# Designing a minibinder for a CopC domain-containing protein

The target is a CopC domain-containing protein from Hyphomicrobiaceae.

Target sequence: MFIRTLALVMFCLFIGTSHAYAHAKMSKSSPAQGASVKAGLSEIQLGFSKPVRVMLVKVKNTDGKADVRAEFKPSKVFKTKFPFTVTPLAVGAHVVNWTSIAKDGHVMEGELLFKVVE

Starting binder: QDEEDNKMSKEELRRFARQFLPWSRRKYRQAESEEEREDLRGMKEFIIEILRDEGADELIEILLQ

In silico complex, binder last:
């Protein structure tokens, strides 16, 4: 009887641990989260606290609605740093939406927000 | 080197396949453009290639549902 209760507690701890472990968060980026940078930026780097596979990045200029092309190739190798090229960014607020997989198999999503100024 | 040992175990691959499918379906329902749908299809194709390279072909059927 208590073996079932112990298994439930262990299952909850395992789920909670996996959730916390799978929450590899973006750490160091260029531009930094929330930064303002000068116009003409053409490279972005996503950094993560643990090795991940970044599967997709999308970049948008949210103020001007201008299309932004990103040259990103998904990596089959788990890494902590993912540089990629973008068309030179116009002035305005930008968002980078990224999708990654952790080594424990969890899919994670996040955003890098920054502004481009003159 | 440790980079070559940077593979997912079969259990990790199974968990990934089971978690990716509901995530992918949600994103597909929320997609408002064909470009977004194409991006999702591209990620699926990339994951299928990973599963083949890892020898986990049985998990590919999960992703094709």
């Amino acid at each position: 009887m208590f073996i079932r209760t112990l298994a439930l507690v262990m299952f909850c701890l395992f789920i909670g641990t996996s959730h916390a472990y799978a929450h590899a968060k973006m750490s160091k980026s260029s531009p930094a989260q929330g930064a303002s940078v000068k116009a003409g930026l053409s490279e972005i780097q996503l950094g993560f606290s643990k090795p991940v596979r970044v599967m997709l990045v999308k970049v948008k200029n949210t103020d001007g609605k201008a299309d932004v092309r990103a040259e990103f190739k998904p990596s089959k190798v788990f890494k902590t740093k993912f540089p990629f090229t973008v068309t030179p960014l116009a002035v305005g607020a930008h968002v980078v939406n990224w999708t990654s997989i952790a080594k424990d198999g969890h899919v994670m999503e996040g955003e890098l927000l920054f502004k481009v100024v003159e | 080197q440790d980079e070559e040992d940077n593979k997912m175990s079969k259990e990790e691959l199974r968990r990934f396949a089971r978690q990716f499918l509901p995530w992918s379906r949600r994103k597909y329902r929320q997609a408002e453009s064909e470009e977004e749908r194409e991006d999702l299809r591209g990620m699926k194709e990339f994951i299928i290639e990973i599963l083949r390279d890892e020898g986990a072909d049985e998990l590919i059927e999960i992703l094709l549902q």

Every structure and binding effect described here is predicted by computation, not measured.

## Variant 1

Problem: The binder's F16, in helix 1, rests on target M55, I101, G105 and V107. In helix 2, M43 meets target M55, L56 and T99, F46 covers target M55 and P74 through K76, and E54 grazes target R53. What do F16H, M43L, F46Y and E54L do together?

Solution: Predicted affinity falls sharply, leaving the starting design as the incumbent, the best so far. No reliable complex emerges. Polar histidine may suit the hydrophobic patch poorly, but no swap is isolated.

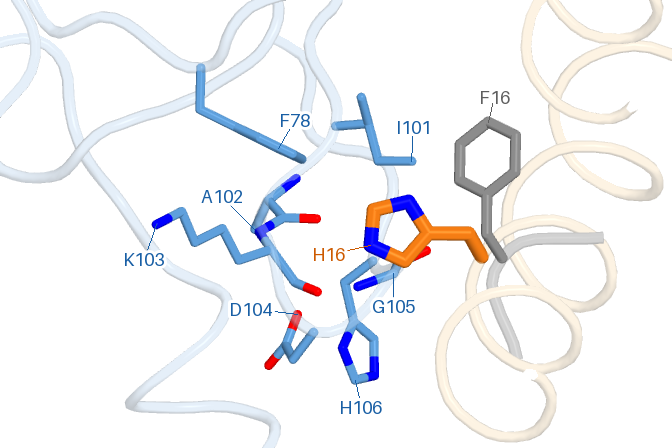
F16H laid onto the earlier pose near target F78 and I101 through H106, with the old side chain gray, the new one orange and target residues blue. Dashes in these pictures mark polar contacts in a single prediction; some don't hold up in repeat predictions, and the text doesn't count them.

## Variant 2

Problem: The binder's loop residue M8 touches target F78 and I101, F20 in helix 1 touches target V107, and R26 has no steady partner. How does combining M8L, F20Y, R26Y and M43L fare?

Solution: This variant is predicted to bind worse. Its placement is uncertain, so contacts cannot show which swap matters.

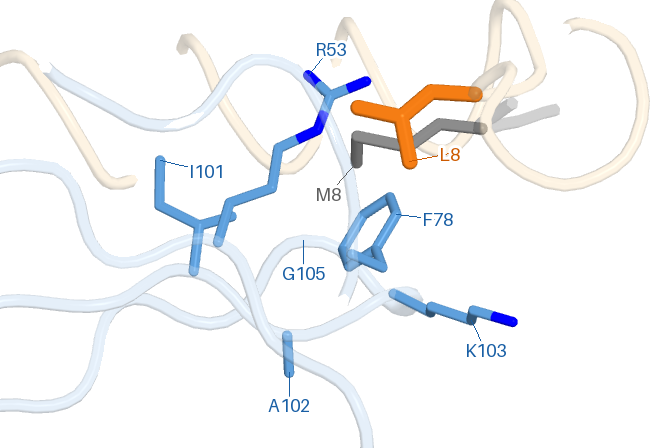
M8L near target R53, F78, I101 and K103.

## Variant 3

Problem: The binder's loop residue E3 brushes target V77, and I50 in helix 2 leans on target R53. What follows from E3R, F20L, I50K and E54A?

Solution: Predicted affinity is much lower, with no dependable pose. Lysine at 50 might repel target R53, though the other swaps could also be responsible.

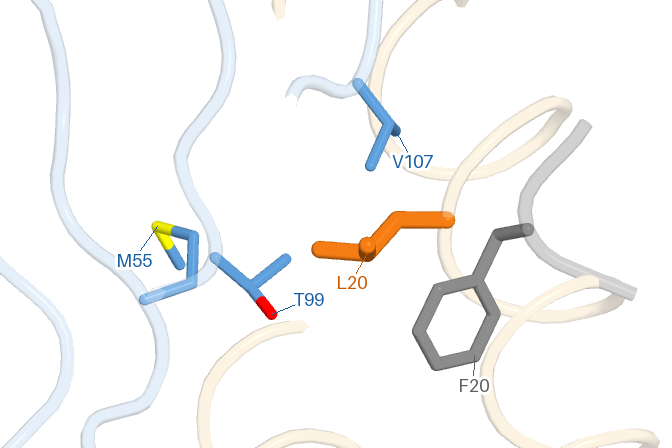
F20L near target M55, T99 and V107.

## Variant 4

Problem: The binder's M43 lies against the strands carrying target M55, L56 and T99. What does M43F do alone?

Solution: It is expected to reduce affinity greatly. The binder finds no convincing position, perhaps because a rigid ring cannot fit where flexible methionine does.

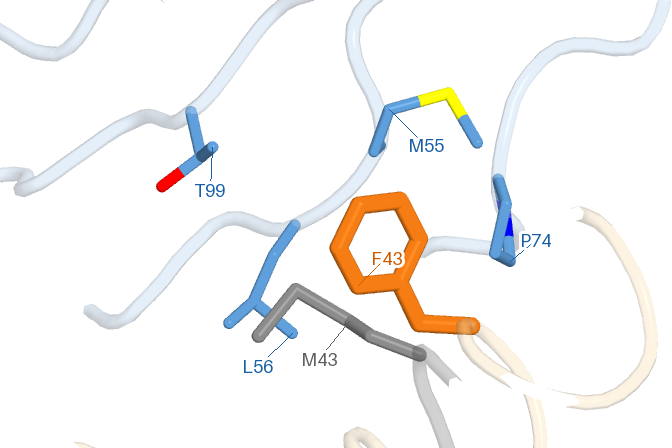
M43F near target M55, L56, P74 and T99.

## Variant 5

Problem: Along helix 2, the binder's D53 forms a salt bridge with target K76, while I50 and E54 lie by target R53. How do M43L, I50A, D53I and E54R fare?

Solution: The result is expected to be a far weaker binder, and its pose is unresolved. Removing acids and adding arginine beside basic target residues may hurt, as may the altered hydrophobic side chains.

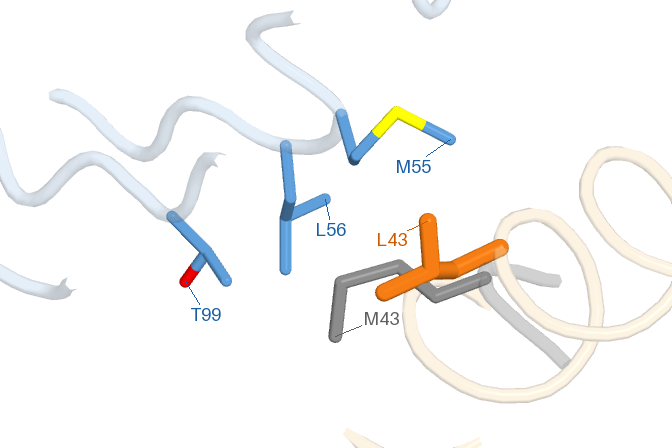
M43L near target M55, L56 and T99.

## Variant 6

Problem: The binder's I50 contacts only target R53. What happens with I50F?

Solution: Predicted affinity rises, and this variant becomes the incumbent. F50 keeps target R53 and reaches target F78, plausibly because a broad ring suits both arginine and an aromatic neighbour. The pose shifts: binder F16 gains target F78 and K103, and binder Q19 gains target G105, while binder E12, D39 and F46 each give up some packing.

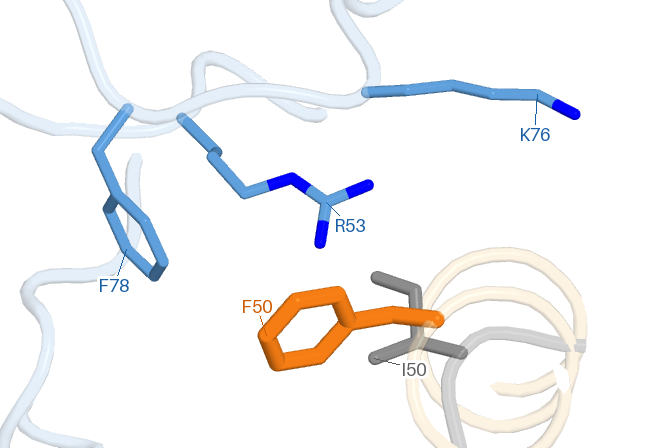
I50F near target R53, K76 and F78.

## Variant 7

Problem: In the new incumbent, M43 still spans target M55, L56 and T99. What is the effect of M43V?

Solution: Predicted affinity drops steeply. V43 reaches only target L56, and the pose moves, separating binder F16 from target F78 and K103, and binder F20 from target M55. Together with M43F, this suggests that the site needs both length and flexibility.

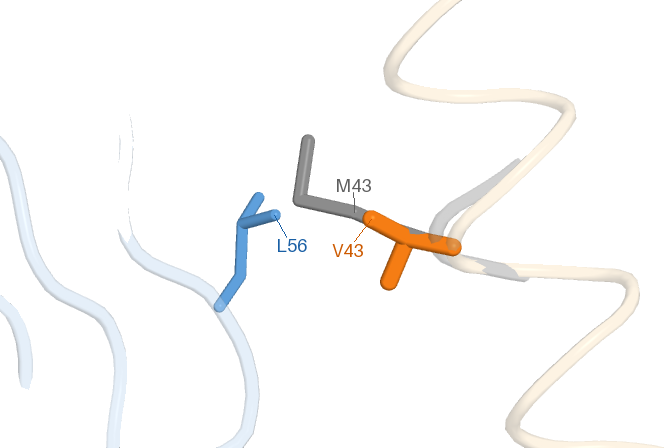
M43V beside target L56, with the old binder laid onto the new pose.

## Variant 8

Problem: The binder's D39, in helix 2, touches target L56 and forms a salt bridge with target K58. How does D39N fare?

Solution: It is predicted to bind far worse, with no trustworthy arrangement. Asparagine is about the same size but neutral, so the missing charge is the likely cause.

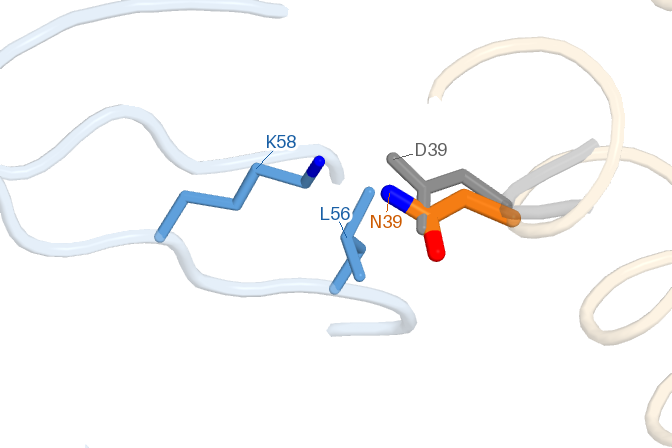
D39N laid onto the earlier pose near target L56 and K58.

## Variant 9

Problem: In helix 1, the binder's R15 skims target D104, and W23 covers target T99, V107 and E109. In helix 2, E35 and E49 pair with target K58 and K76, respectively. What do R15Q, W23R, E35M and E49H do?

Solution: Predicted affinity is far lower, and the complex is poorly defined. The loss of aromatic packing, salt bridges or both could explain it.

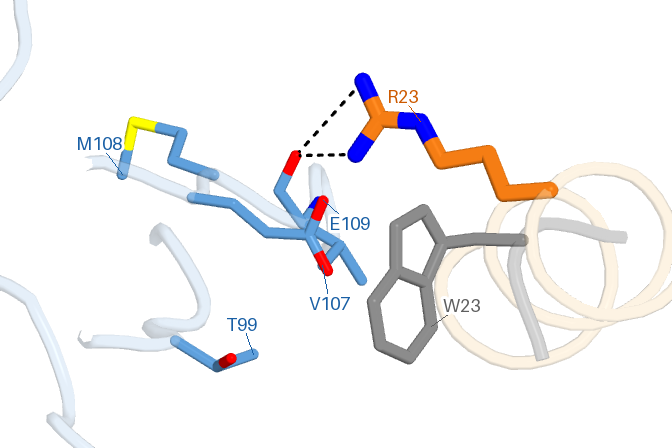
W23R near target T99, V107, M108 and E109.

## Variant 10

Problem: The binder's K27, in helix 1, makes a salt bridge with target E109. What does K27L bring?

Solution: A large fall in predicted affinity follows, and no clear pose remains. Leucine cannot pair with a carboxylate, so target E109 probably benefits from a positive partner.

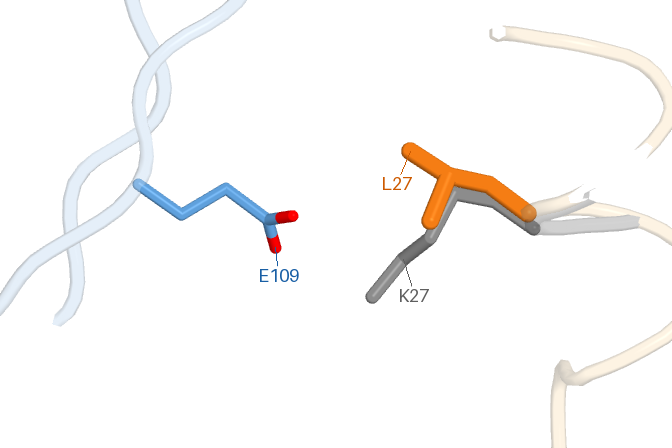
K27L laid onto the earlier pose near target E109.

## Variant 11

Problem: The binder's M8 now touches target F78 and K103, E35 and D39 share target K58, and E49 pairs with target K76. How do M8V, E35Q, D39E and E49K fare?

Solution: This is expected to be a much weaker binder, with no reliable placement. Neutralizing or reversing charges opposite target lysines is a plausible cause, though not an isolated one.

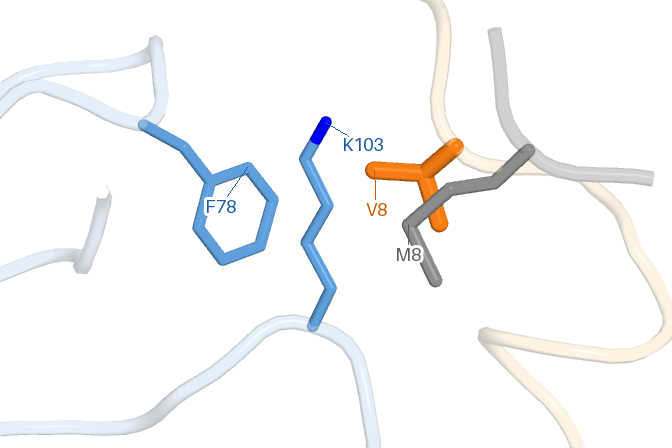
M8V laid onto the earlier pose near target F78 and K103.

## Variant 12

Problem: The binder's F20 now sits among target M55, I101 and V107. What happens with F20W?

Solution: Predicted affinity falls. W20 retains only target I101. Binder Q19 gains a hydrogen bond to target H106, but binder M43 loses target T99 and binder D53 loses its salt bridge to target K76. The larger ring probably fits this hydrophobic patch less well.

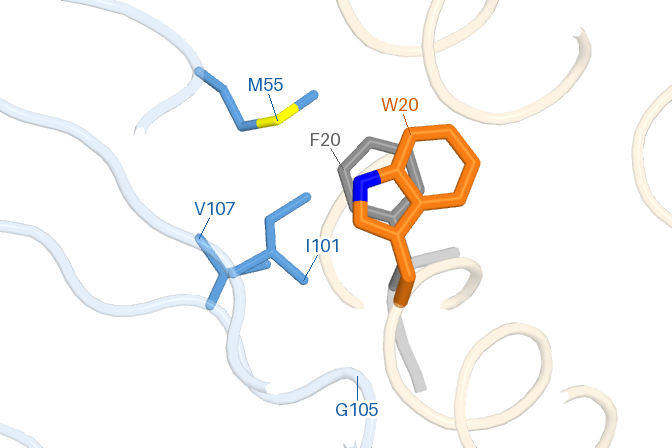
F20W near target M55, I101, G105 and V107.

## Variant 13

Problem: The binder's loop residue N6 grazes target K103, and I47 in helix 2 meets target M55 and I101. What comes of N6D, M8I, M43V and I47L?

Solution: The variant is predicted to bind much worse, and its pose is uncertain. M43V alone has a similarly large predicted cost, so the other swaps cannot be judged.

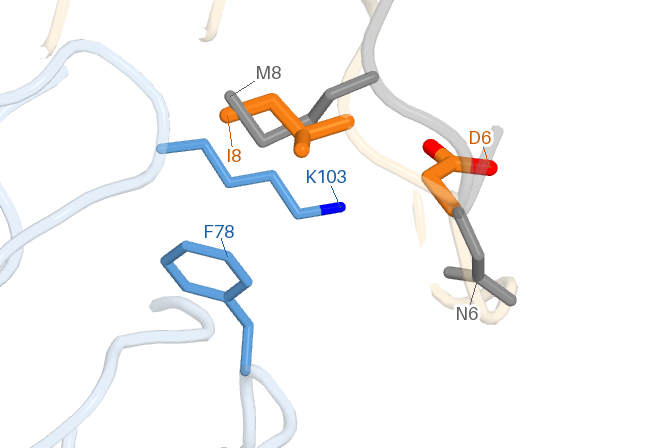
M8I and N6D laid onto the earlier pose near target F78 and K103.

## Variant 14

Problem: The binder's E3 now has no lasting target contact. What does E3S do?

Solution: Predicted affinity is essentially unchanged, and the incumbent stays. S3 also has no steady partner, which probably explains the tolerance.

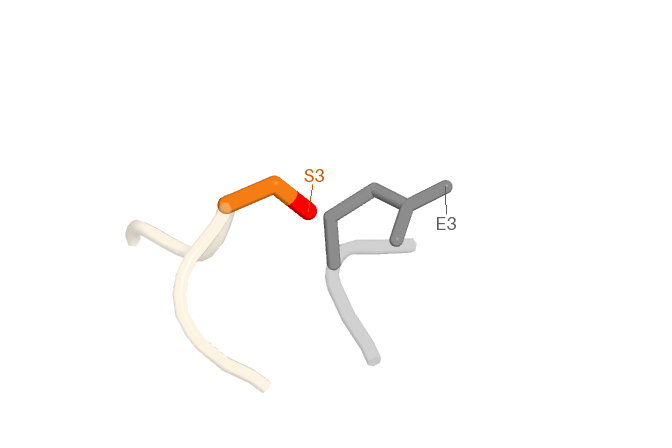
E3S with the old binder laid onto the new pose and no target residue close enough to draw.

## Variant 15

Problem: The binder's E35 forms a salt bridge with target K58. How does E35Q fare alone?

Solution: It is expected to reduce affinity sharply, and no convincing complex forms. As with D39N, an amide replaces an acid of similar shape, suggesting that target K58 favors both negative charges.

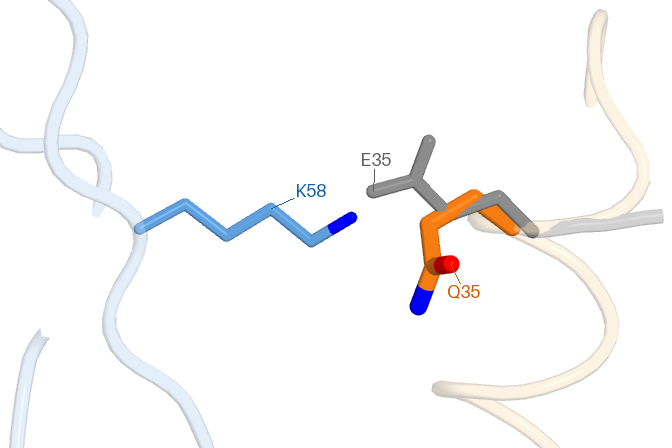
E35Q laid onto the earlier pose near target K58.

## Variant 16

Problem: The binder's F20 spans target M55, I101 and V107. What is the effect of F20I?

Solution: Predicted affinity is much lower. I20 touches only target V107, and the pose shifts. Binder F16 loses target F78 and K103, and binder M8 trades target K103 for I101, while binder E12 and R15 engage target D104. With tryptophan also disfavored, phenylalanine's size and flat shape seem to matter.

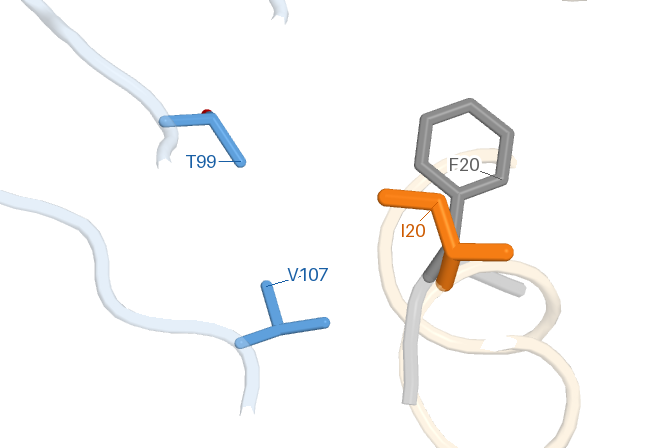
F20I near target T99 and V107, with the old binder laid onto the new pose.

## Variant 17

Problem: The binder's N6 makes only glancing contact with target K103. What does N6E do?

Solution: It is expected to enhance affinity and joins I50F in the new incumbent. E6 still only grazes target K103, so contacts do not explain the gain, although longer-range attraction to the lysine is possible.

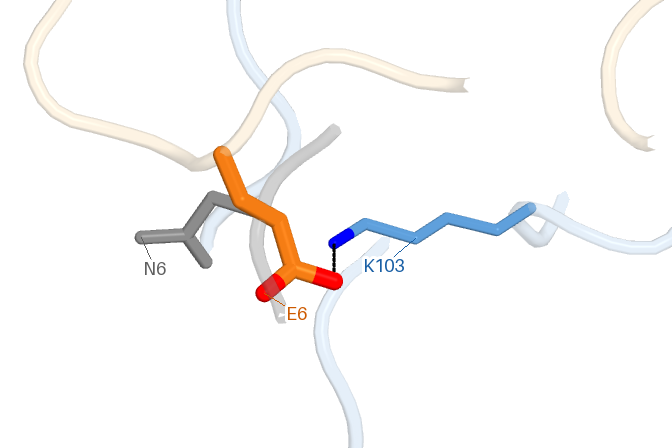
N6E near target K103.

## Variant 18

Problem: The binder's W23 lies across target T99, V107 and E109. How does W23Y fare?

Solution: This variant is predicted to bind worse. Y23 keeps target V107 and E109 and hydrogen-bonds to the latter, but misses target T99. Binder F20 also loses target M55, and binder M43 loses target L56. In this setting, the smaller ring seems to loosen the surrounding packing.

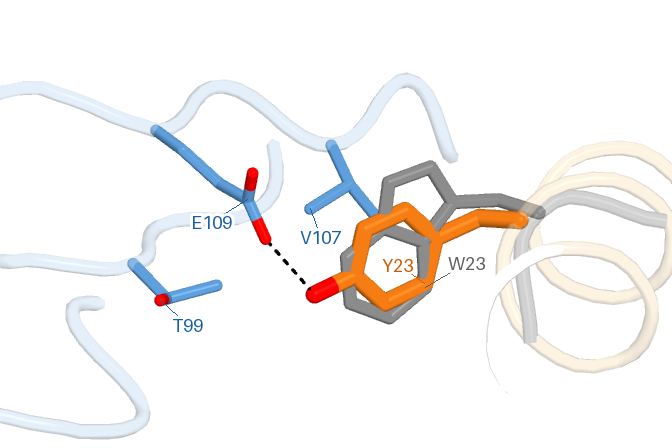
W23Y near target T99, V107 and E109.

## Variant 19

Problem: The binder's R15 skims target D104, and W23 covers target T99, V107 and E109. In helix 2, E36 has no steady partner and F46 touches target P74. What do R15A, W23Y, E36R and F46I do together?

Solution: Predicted affinity is higher, and all these swaps enter the incumbent. R36 forms a salt bridge with target E109, Y23 touches target V107 and hydrogen-bonds to E109, and I46 meets target M55 as well as P74. A15 still skims target D104, while binder M8 loses target F78 and binder F20 loses target M55. Since W23Y alone lowers predicted affinity, the accompanying swaps probably compensate for it or change its fit, but none can be credited individually.

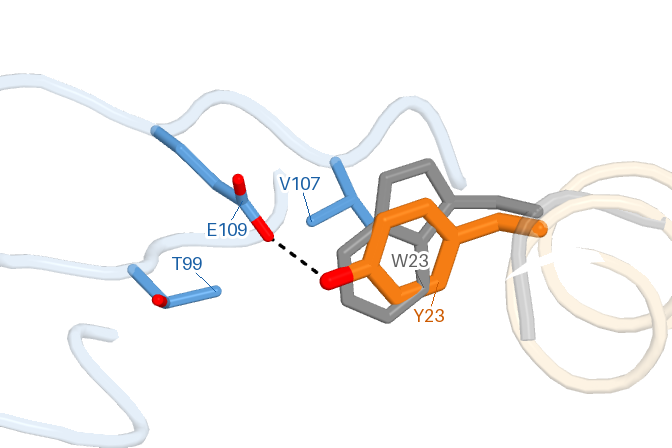
W23Y near target T99, V107 and E109.

## The final design

Variant 19 is the best overall, carrying N6E, R15A, W23Y, E36R, F46I and I50F. It is predicted to bind far better than the starting design, and its interface is modelled with confidence.

Final binder: QDEEDEKMSKEELRAFARQFLPYSRRKYRQAESEERREDLRGMKEIIIEFLRDEGADELIEILLQ

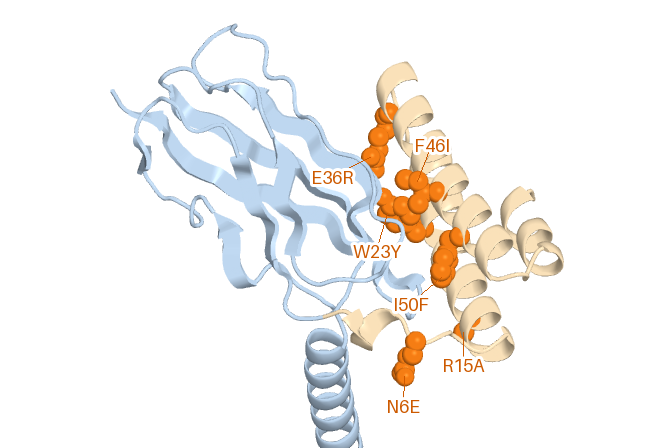
The whole final complex, with the target pale blue, the binder pale orange and side chains that differ from the start as orange spheres.

## What this target wants

The predictions favor close hydrophobic packing over the target strands carrying M55, L56, T99, I101 and V107. Binder F16, F20, M43 and I47 supply it, with I46 extending to target P74. Shape matters: position 20 prefers phenylalanine to tryptophan or isoleucine, and position 43 prefers methionine to phenylalanine or valine. At position 50, phenylalanine is favored over isoleucine and reaches both target R53 and F78.

Around this core, the predictions favor complementary charges. Target K58 wants acids at binder positions 35 and 39. Target E109 favors keeping binder K27 and, in the final design, pairs with binder R36 and Y23. Near target K103, which pairs with binder E4, glutamate is preferred to asparagine at binder position 6.

The predictions argue against removing the charges at binder positions 27, 35 and 39, resizing the side chains at 20 and 43, or replacing W23 with tyrosine on its own.